Q: The target is an acyl-CoA thioesterase from Gilvimarinus: MLEREDFVRNFPVTIDVDVQWGEMDAFGHVNNVVYYRYFESARIAYMRHISAKGVFDLGRIVPVLAESSCRYLRPVRYPDTLTVGCTITEMQEFGFAQEYEIFSAVQNKVVTTGVARVVLLDKHSKQKALLAPELHEEIKSLEALA

The starting antibody Fv, with heavy (HC) and light (LC) chains each numbered sequentially, is: VH: EVKLEESGGGLVQPGGSMKLSCAASGFRMYHTRFDWVRQSPEKGLEWVAEIRLYGFEIAIHYAESVKGRFTVSRDDSKSSVYLQMNSLRAEDTGIYYCSGGIVPYWGQGTLVTVSA VL: QVVLTQSPGIMSASPGEKVTITCSASSSVSSLYWFQQKPGTSPKLWIYSTYILESGVPARFRGSGSGTSYSLTISRMEAEDAATYYCQQRSSGRLTFGGGTKLEIK

A model of the two together, with the target as the first chain:
């Protein structure tokens, strides 16, 4: 069984999210679409780590979701604190592939997995942005064990 | 630093067995995909096997030429990946490389010679 | 599975000559990798994400291409560039490699 501390070590970026009462559906579980918002929050946290290093301007280059899927392993209920991990698994010419996992504090286990394919868009030109060498190197560094 | 180091190669007779090791330094093992790739004069670079953890599930795939004879495994607590090779044939002779990570990184290779 | 076809299989170039090696994919790939291998050594990552030079690779090297057509170019051949060059694609699914291009110095 994976402890929360071990889970956090498996990802270069994690965030904590408190489940909100209103995220539950009429059957008493977090609605399936809400998990994609949890993924999005982790994706943005990832991009902010890179942006803070000065190699990526989040105000100019926007990560746009090309596709995503979610696997629901166990239902989540209010109250709970979720730890959402985000990692890049493949770098591409105009973006990258990401994986997500969600760890539930109440259940003490991973409850959700997900994937996304992300494309970088330049807000000014409205065209795909290349994964620049500086960004590529920073992703390598962030993904390596510190 | 991030690096891969293969070991365990050597001379073995046809029908024999051998286990290769790959030490993976500086990796977050849990999500890292690792591949075994071999090289011979006849076939050049040839993919052999893949192992990664995806969600809770281990994903393992083999080239058709080695399926049923080779087993890839990992021990994340030792930051290591393994290739167990059984029922070895002359055509399995080659330099075996471990490859992994998002770049990817490659090891130096270890020579396996299958000869009577 | 994606088949990578390299051309030419072997070539010679004089010092200072421009060299172009091509890699054609049977279907679109997201990015392409190039490896350099000298006799008696392991392949070394040379170019990744289609155009990015690995640390220590001379600036005379350039990668380019998209979709199914990719190339490695050396602007001015040097003796030390004599090696075999392999293209590789890495996407969801199996890794595949080109057959290699042996580049010799004249």
């Amino acid at each position: 069984m994976l402890e929360r501390e071990d889970f956090v070590r498996n990802f270069p970026v994690t965030i904590d999210v408190d489940v909100q009462w209103g995220e539950m559906d009429a059957f008493g579980h977090v609605n399936n679409v809400v998990y994609y918002r949890y993924f999005e929050s982790a994706r943005i946290a990832y991009m902010r780590h890179i942006s803070a290093k000065g190699v990526f301007d989040l105000g100019r280059i926007v990560p746009v979701l090309a596709e995503s899927s979610c696997r629901y392993l166990r239902p989540v209920r209010y109250p709970d604190t979720l730890t959402v991990g985000c990692t890049i698994t493949e770098m591409q010419e105009f973006g990258f592939a990401q994986e997500y996992e969600i760890f539930s504090a109440v259940q003490n286990k991973v409850v959700t997995t997900g994937v996304a394919r992300v494309v970088l868009l330049d807000k000014h030109s409205k065209q795909k942005a290349l994964l620049a060498p500086e960004l590529h190197e920073e992703i390598k560094s962030l993904e390596a064990l510190a | 630093e991030v690096k891969l180091e293969e070991s365990g190669g050597g001379l073995v007779q046809p029908g024999g067995s051998m286990k290769l090791s790959c030490a993976a330094s500086g990796f977050r093992m849990y999500h890292t995909r690792f591949d075994w790739v071999r090289q011979s004069p006849e076939k050049g670079l040839e993919w052999v096997a893949e192992i990664r953890l995806y969600g809770f599930e281990i994903a393992i795939h083999y080239a058709e030429s080695v399926k049923g004879r080779f087993t890839v495994s990992r021990d994340d607590s030792k930051s290591s990946v393994y290739l167990q090779m059984n029922s070895l044939r002359a055509e399995d002779t080659g330099i075996y490389y471990c490859s992994g990570g998002i770049v990817p990184y490659w090891g130096q290779g270890t020579l396996v010679t299958v000869s009577a | 599975q994606v088949v990578l076809t390299q051309s030419p299989g072997i070539m010679s170039a004089s010092p200072g000559e421009k060299v172009t090696i091509t890699c054609s994919a049977s279907s679109s790939v997201s990015s392409l990798y190039w490896f350099q291998q000298k006799p008696g050594t392991s392949p070394k990552l040379w170019i990744y994400s289609t155009y990015i030079l690995e640390s220590g690779v001379p600036a005379r090297f350039r990668g380019s291409g998209s979709g199914t057509s990719y190339s490695l170019t050396i602007s001015r051949m040097e003796a030390e560039d004599a090696a075999t060059y392999y293209c590789q694609q890495r996407s969801s699914g199996r890794l595949t490699f080109g057959g290699g291009t042996k580049l010799e110095i004249k």

A: All structures and binding outcomes here are computed, not measured.

Q: HC H31, in CDR-H1, touches target F11 and T87 and hydrogen-bonds to E99. Would the HC H31R variant bind less well than the starting baseline?

A: No, about as well in the prediction, so the edit is dropped. Arginine forms salt bridges with target E99 and E101, but losing the T87 contact may offset them.

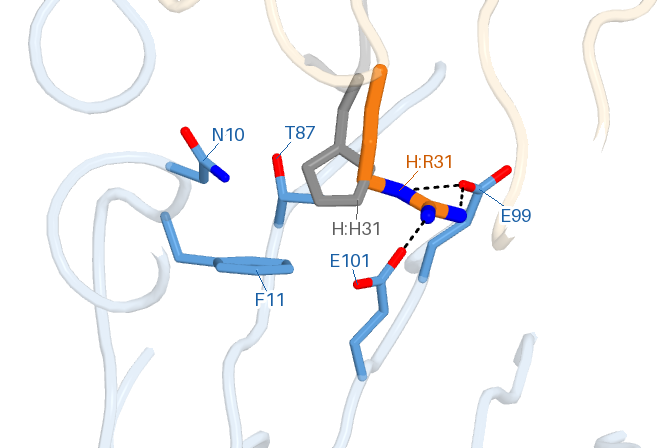
HC H31R near target F11, E99 and E101, with the old side chain gray, the new orange and target residues blue. Here and below, any dashes link polar atoms that lie close in one sampled model; the discussion ignores those that don't recur across predictions.

Q: HC F56, in CDR-H2, lies against target L73 and V110; LC S49, in CDR-L2, hydrogen-bonds to target H136. Tell me what HC F56Y with LC S49M does to affinity.

A: It raises predicted affinity, and both edits enter the baseline. Tyrosine additionally reaches target E101 and T113, while methionine lies along M91, Q92 and H136. Broader packing may explain the gain, though neither edit is isolated.

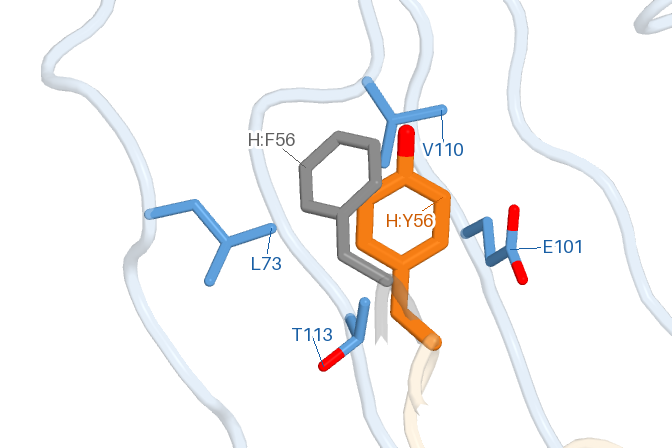
HC F56Y beside target L73, E101, V110 and T113.

Q: HC F27, in CDR-H1, only grazes target L145. Would HC F27E strengthen the grip?

A: No, the modelled grip is far weaker, so phenylalanine stays. Glutamate merely brushes target E143, A144 and L145. Contacts explain little here; the ring may support the loop, or charge may be unwelcome.

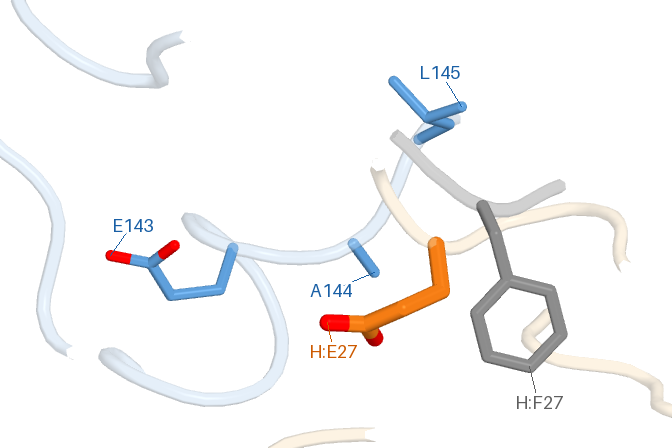
HC F27E near target E143, A144 and L145.

Q: HC R28, in CDR-H1, hydrogen-bonds to the target backbone at R9, L142 and E143. Framework LC Y48 contacts target H136 and E137. Would HC R28S with LC Y48Q bind less well?

A: Yes, predicted binding is weaker, and neither is kept. Glutamine hydrogen-bonds to target H136, but serine scarcely reaches N10 and A146. Losing arginine's backbone bonds is a plausible cause.

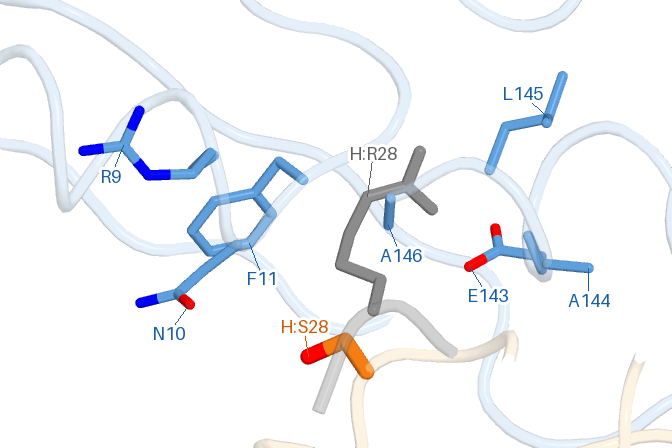
HC R28S near target R9, N10 and E143.

Q: In CDR-H2, HC E57 forms a salt bridge with target R71; in CDR-L2, LC Y51 hydrogen-bonds to target L131's backbone. What do HC E57M and LC Y51T, together with HC R28D at that backbone-binding arginine, do to affinity?

A: They lower predicted affinity sharply, and the baseline stands. The antibody cannot be placed reliably, so new contacts are unknown. Removing three polar attachments together may be too much.

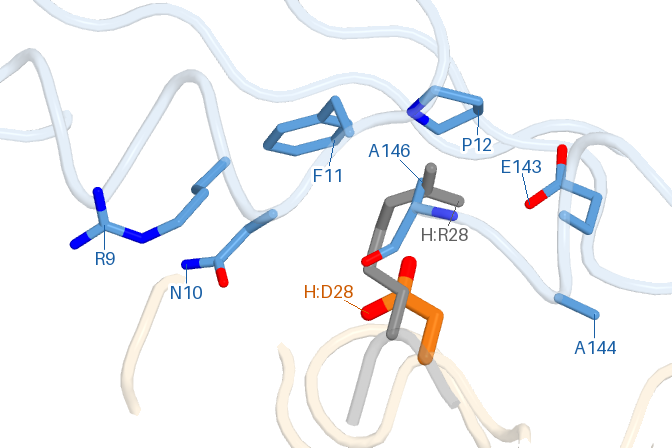
HC R28D with target R9, N10, F11 and E143.

Q: In CDR-H1, HC G26 skims target A144 and L145, and HC Y30 contacts target N10 and E101. In CDR-H2, HC Y54 brushes target E99 and V115. Would HC G26T, Y30W and Y54W strengthen the grip?

A: No, the computed grip weakens, and all are discarded. Threonine bonds to target A146 backbone to backbone, HC W30 adds target F11, and HC W54 hydrogen-bonds to target E99. These gains don't explain the decline; the larger rings may crowd their neighbours.

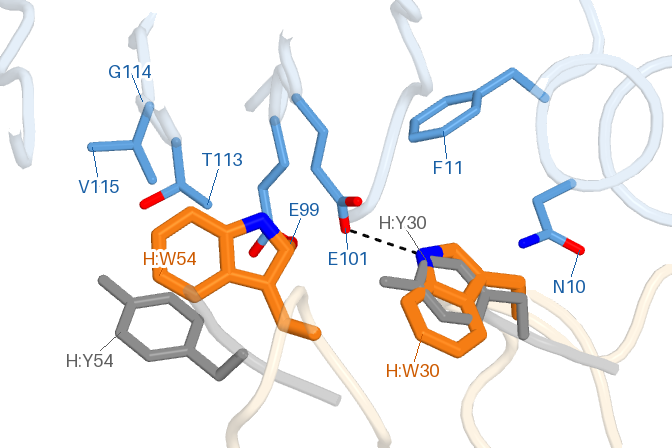
HC Y30W and Y54W near target N10, F11, E99 and E101.

Q: HC Y56 rests against target L73, E101, V110 and T113. Would HC Y56L bind less well?

A: No, it is predicted to bind better and becomes the baseline. Leucine touches the same residues, suggesting that a smaller aliphatic side chain fits this partly hydrophobic patch better.

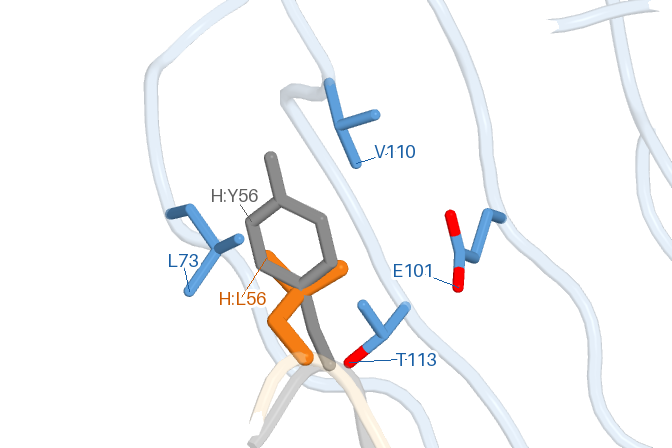
HC Y56L beside target L73, E101, V110 and T113.

Q: HC L56 occupies that patch, HC Y54 grazes target E99, and LC M49 touches target M91, Q92 and H136. Tell me what HC Y54R, HC L56M and LC M49F do to affinity.

A: Predicted affinity hardly changes, so none is kept. Arginine pairs with target E99 and phenylalanine adds E93, but methionine loses L73. Gains and losses may cancel.

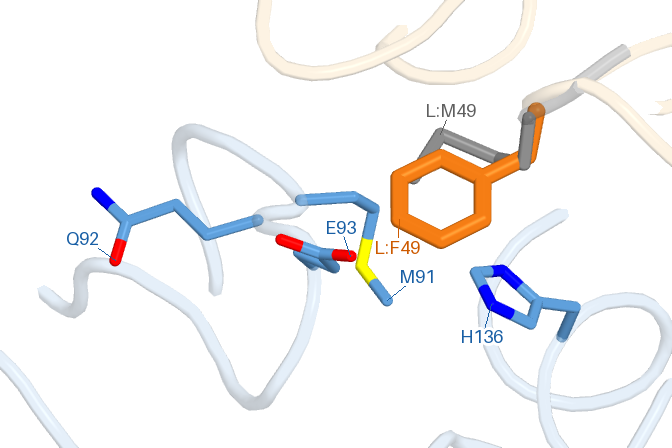
LC M49F near target M91, Q92, E93 and H136.

Q: HC R28 holds the target backbone, and HC H31 touches target F11 and T87. Would HC R28I with H31S strengthen the grip?

A: No, the modelled grip weakens, and both are dropped. Isoleucine still meets target N10, P12 and L145, but its side chain cannot hydrogen-bond; serine keeps only T87. Either loss could matter.

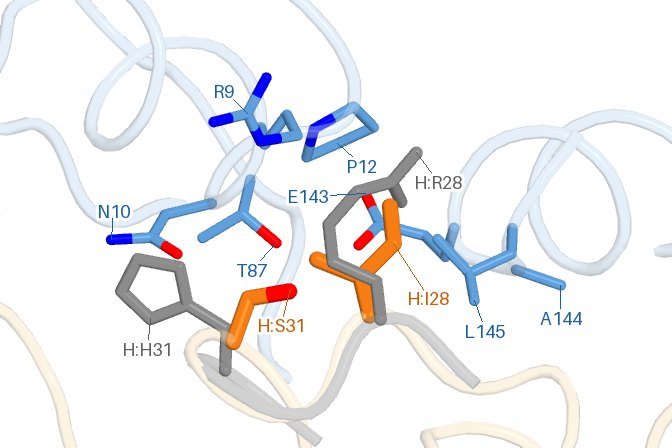
HC R28I and H31S near target N10, P12, T87 and L145.

Q: HC L56 contacts target L73, E101, V110 and T113, while LC Y48 hydrogen-bonds to target E137. Would HC L56Y with LC Y48F bind less well?

A: Yes, by prediction, so the baseline holds. Tyrosine misses target E101, and phenylalanine rests on H136 without a hydroxyl for E137. This fits the earlier preference for leucine, though both edits may contribute.

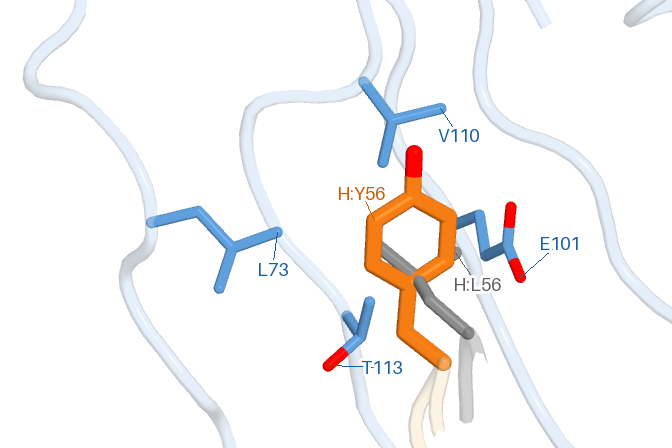
HC L56Y beside target L73, E101, V110 and T113.

Q: HC F27 now touches target A144, and HC V103, in CDR-H3, touches target K140. What do HC F27R and V103L do to affinity?

A: They greatly lower computed affinity, and neither stays. Leucine adds target M91 and arginine gains a backbone bond to L145, but neighbouring HC R28 loses its bonds to target R9 and A144. Again, removing the ring may unsettle the loop.

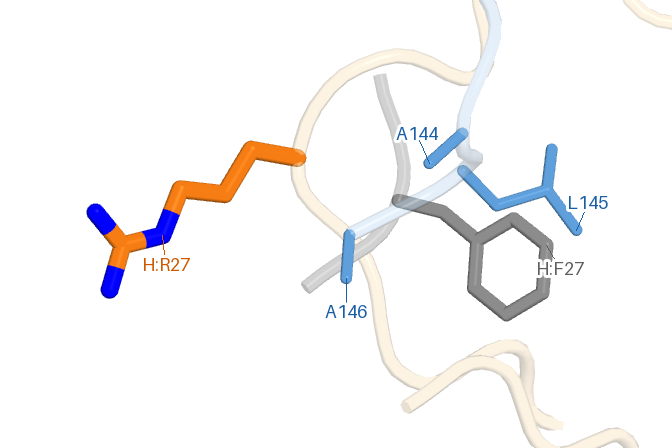
HC F27R near target A144, L145 and A146.

Q: HC H31 touches target F11 and T87, while HC T32 and Y54 only brush target E143 and E99, respectively. Would HC H31R, T32K and Y54S strengthen the grip?

A: Yes, predicted binding strengthens, and all three join the baseline. Arginine forms salt bridges with target E99 and E101, lysine pairs with E143 and hydrogen-bonds to T87, and serine hydrogen-bonds to R71. Matching these acidic residues probably helps, but HC H31R alone was neutral earlier, so no single edit earns the credit.

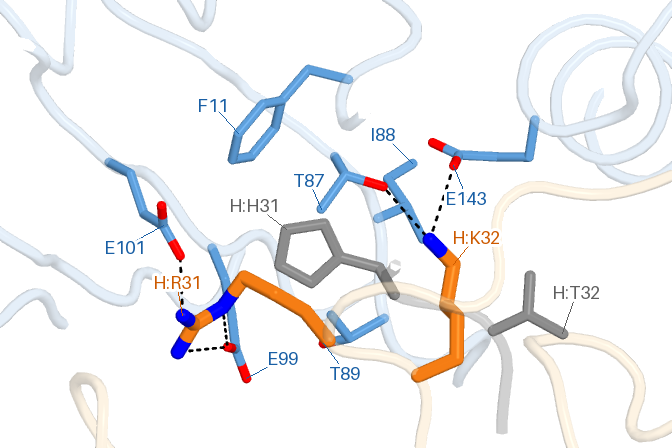
HC H31R and T32K near target T87, E99, E101 and E143.

Q: HC S54 bonds to target R71. In CDR-L1, LC S30 grazes target E93 and LC S31 lies against it. Would HC S54D with LC S30K and S31D bind less well?

A: No, about as well in the model, and the baseline remains. HC D54 loses the hydrogen bonds to target R71. LC D31 bonds to target E93's backbone despite their like charges, and LC K30 approaches the similarly positive target R117. The effects may balance.

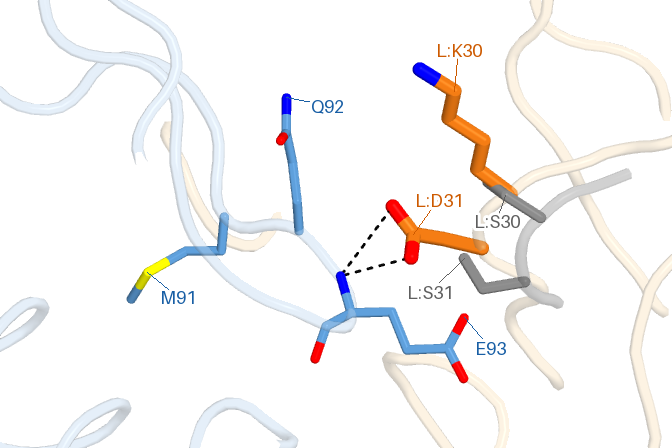
LC S31D and S30K near target M91, Q92 and E93.

Q: HC I102, in CDR-H3, nestles against target I88, T89, M91, I139 and E143. Tell me what HC I102L does to affinity.

A: Expected affinity is essentially unchanged, so isoleucine stays. Leucine trades target I139 for E90, suggesting that either hydrophobic shape fits.

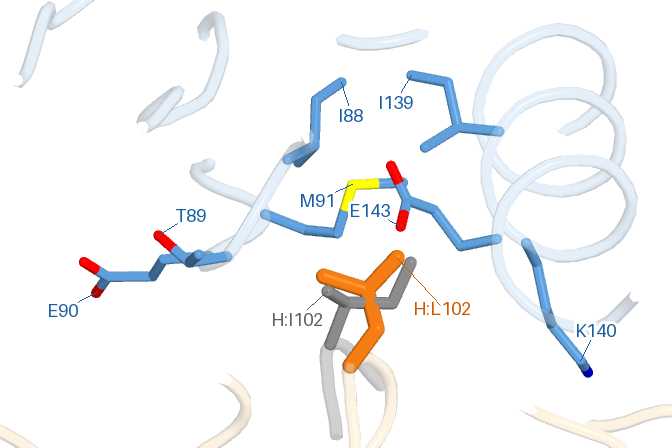
HC I102L among target I88, T89, E90, M91 and I139.

Q: HC R31 touches target F11 and pairs with E99 and E101. Would HC R31I strengthen the grip?

A: No, the predicted grip is much weaker, so arginine stays. Isoleucine finds no stable contact, and HC R28 loses target R9 and N10. A branched, nonpolar residue probably suits this acidic site poorly, whereas histidine and arginine can both hydrogen-bond.

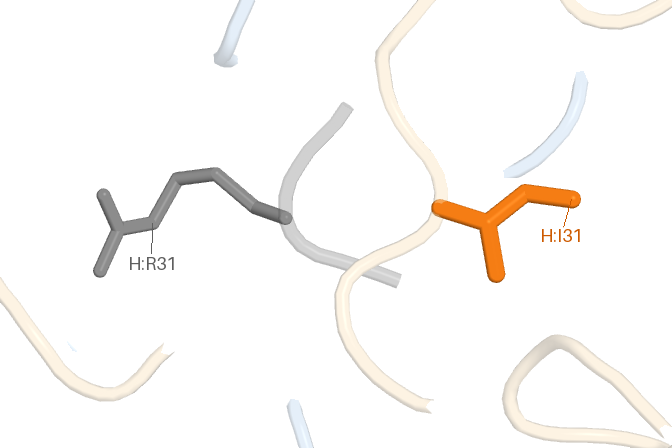
HC R31I, with the previous binder overlaid on the new pose.

Q: Which design is best overall?

A: The one carrying HC H31R, T32K, Y54S and F56L with LC S49M, predicted to bind far better than the start: VH: EVKLEESGGGLVQPGGSMKLSCAASGFRMYRKRFDWVRQSPEKGLEWVAEIRLSGLEIAIHYAESVKGRFTVSRDDSKSSVYLQMNSLRAEDTGIYYCSGGIVPYWGQGTLVTVSA VL: QVVLTQSPGIMSASPGEKVTITCSASSSVSSLYWFQQKPGTSPKLWIYMTYILESGVPARFRGSGSGTSYSLTISRMEAEDAATYYCQQRSSGRLTFGGGTKLEIK

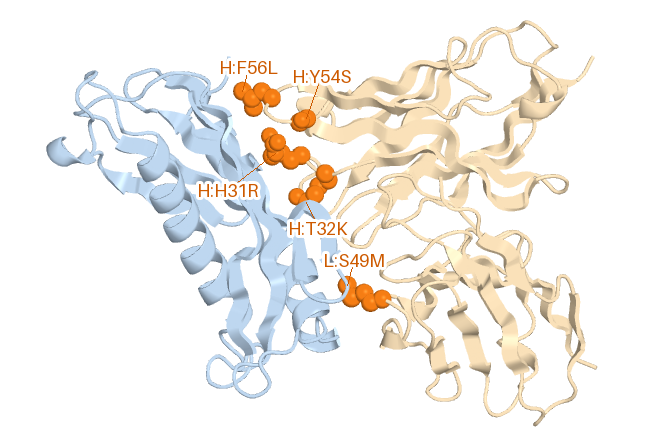
The final complex, with the target pale blue, the binder pale orange and side chains that differ from the start as orange spheres.

Q: What does this target want from a binder?

A: The predictions favor a positively charged CDR-H1: HC R28 bonding to the target backbone, HC R31 facing target E99 and E101, and HC K32 facing target E143. They also favor hydrophobic packing, with HC L56 on target L73 and V110, and isoleucine or leucine at HC 102 near target M91. Small, polar HC S54 by target R71 and flexible LC M49 by target Q92 appear suitable, though, like HC K32, they arrive only in combined edits.

The predictions argue against charged replacements for HC F27, losing HC R28, isoleucine at HC 31, or restoring tyrosine at HC 56. Extra bulk and added contacts do not by themselves promise tighter predicted binding.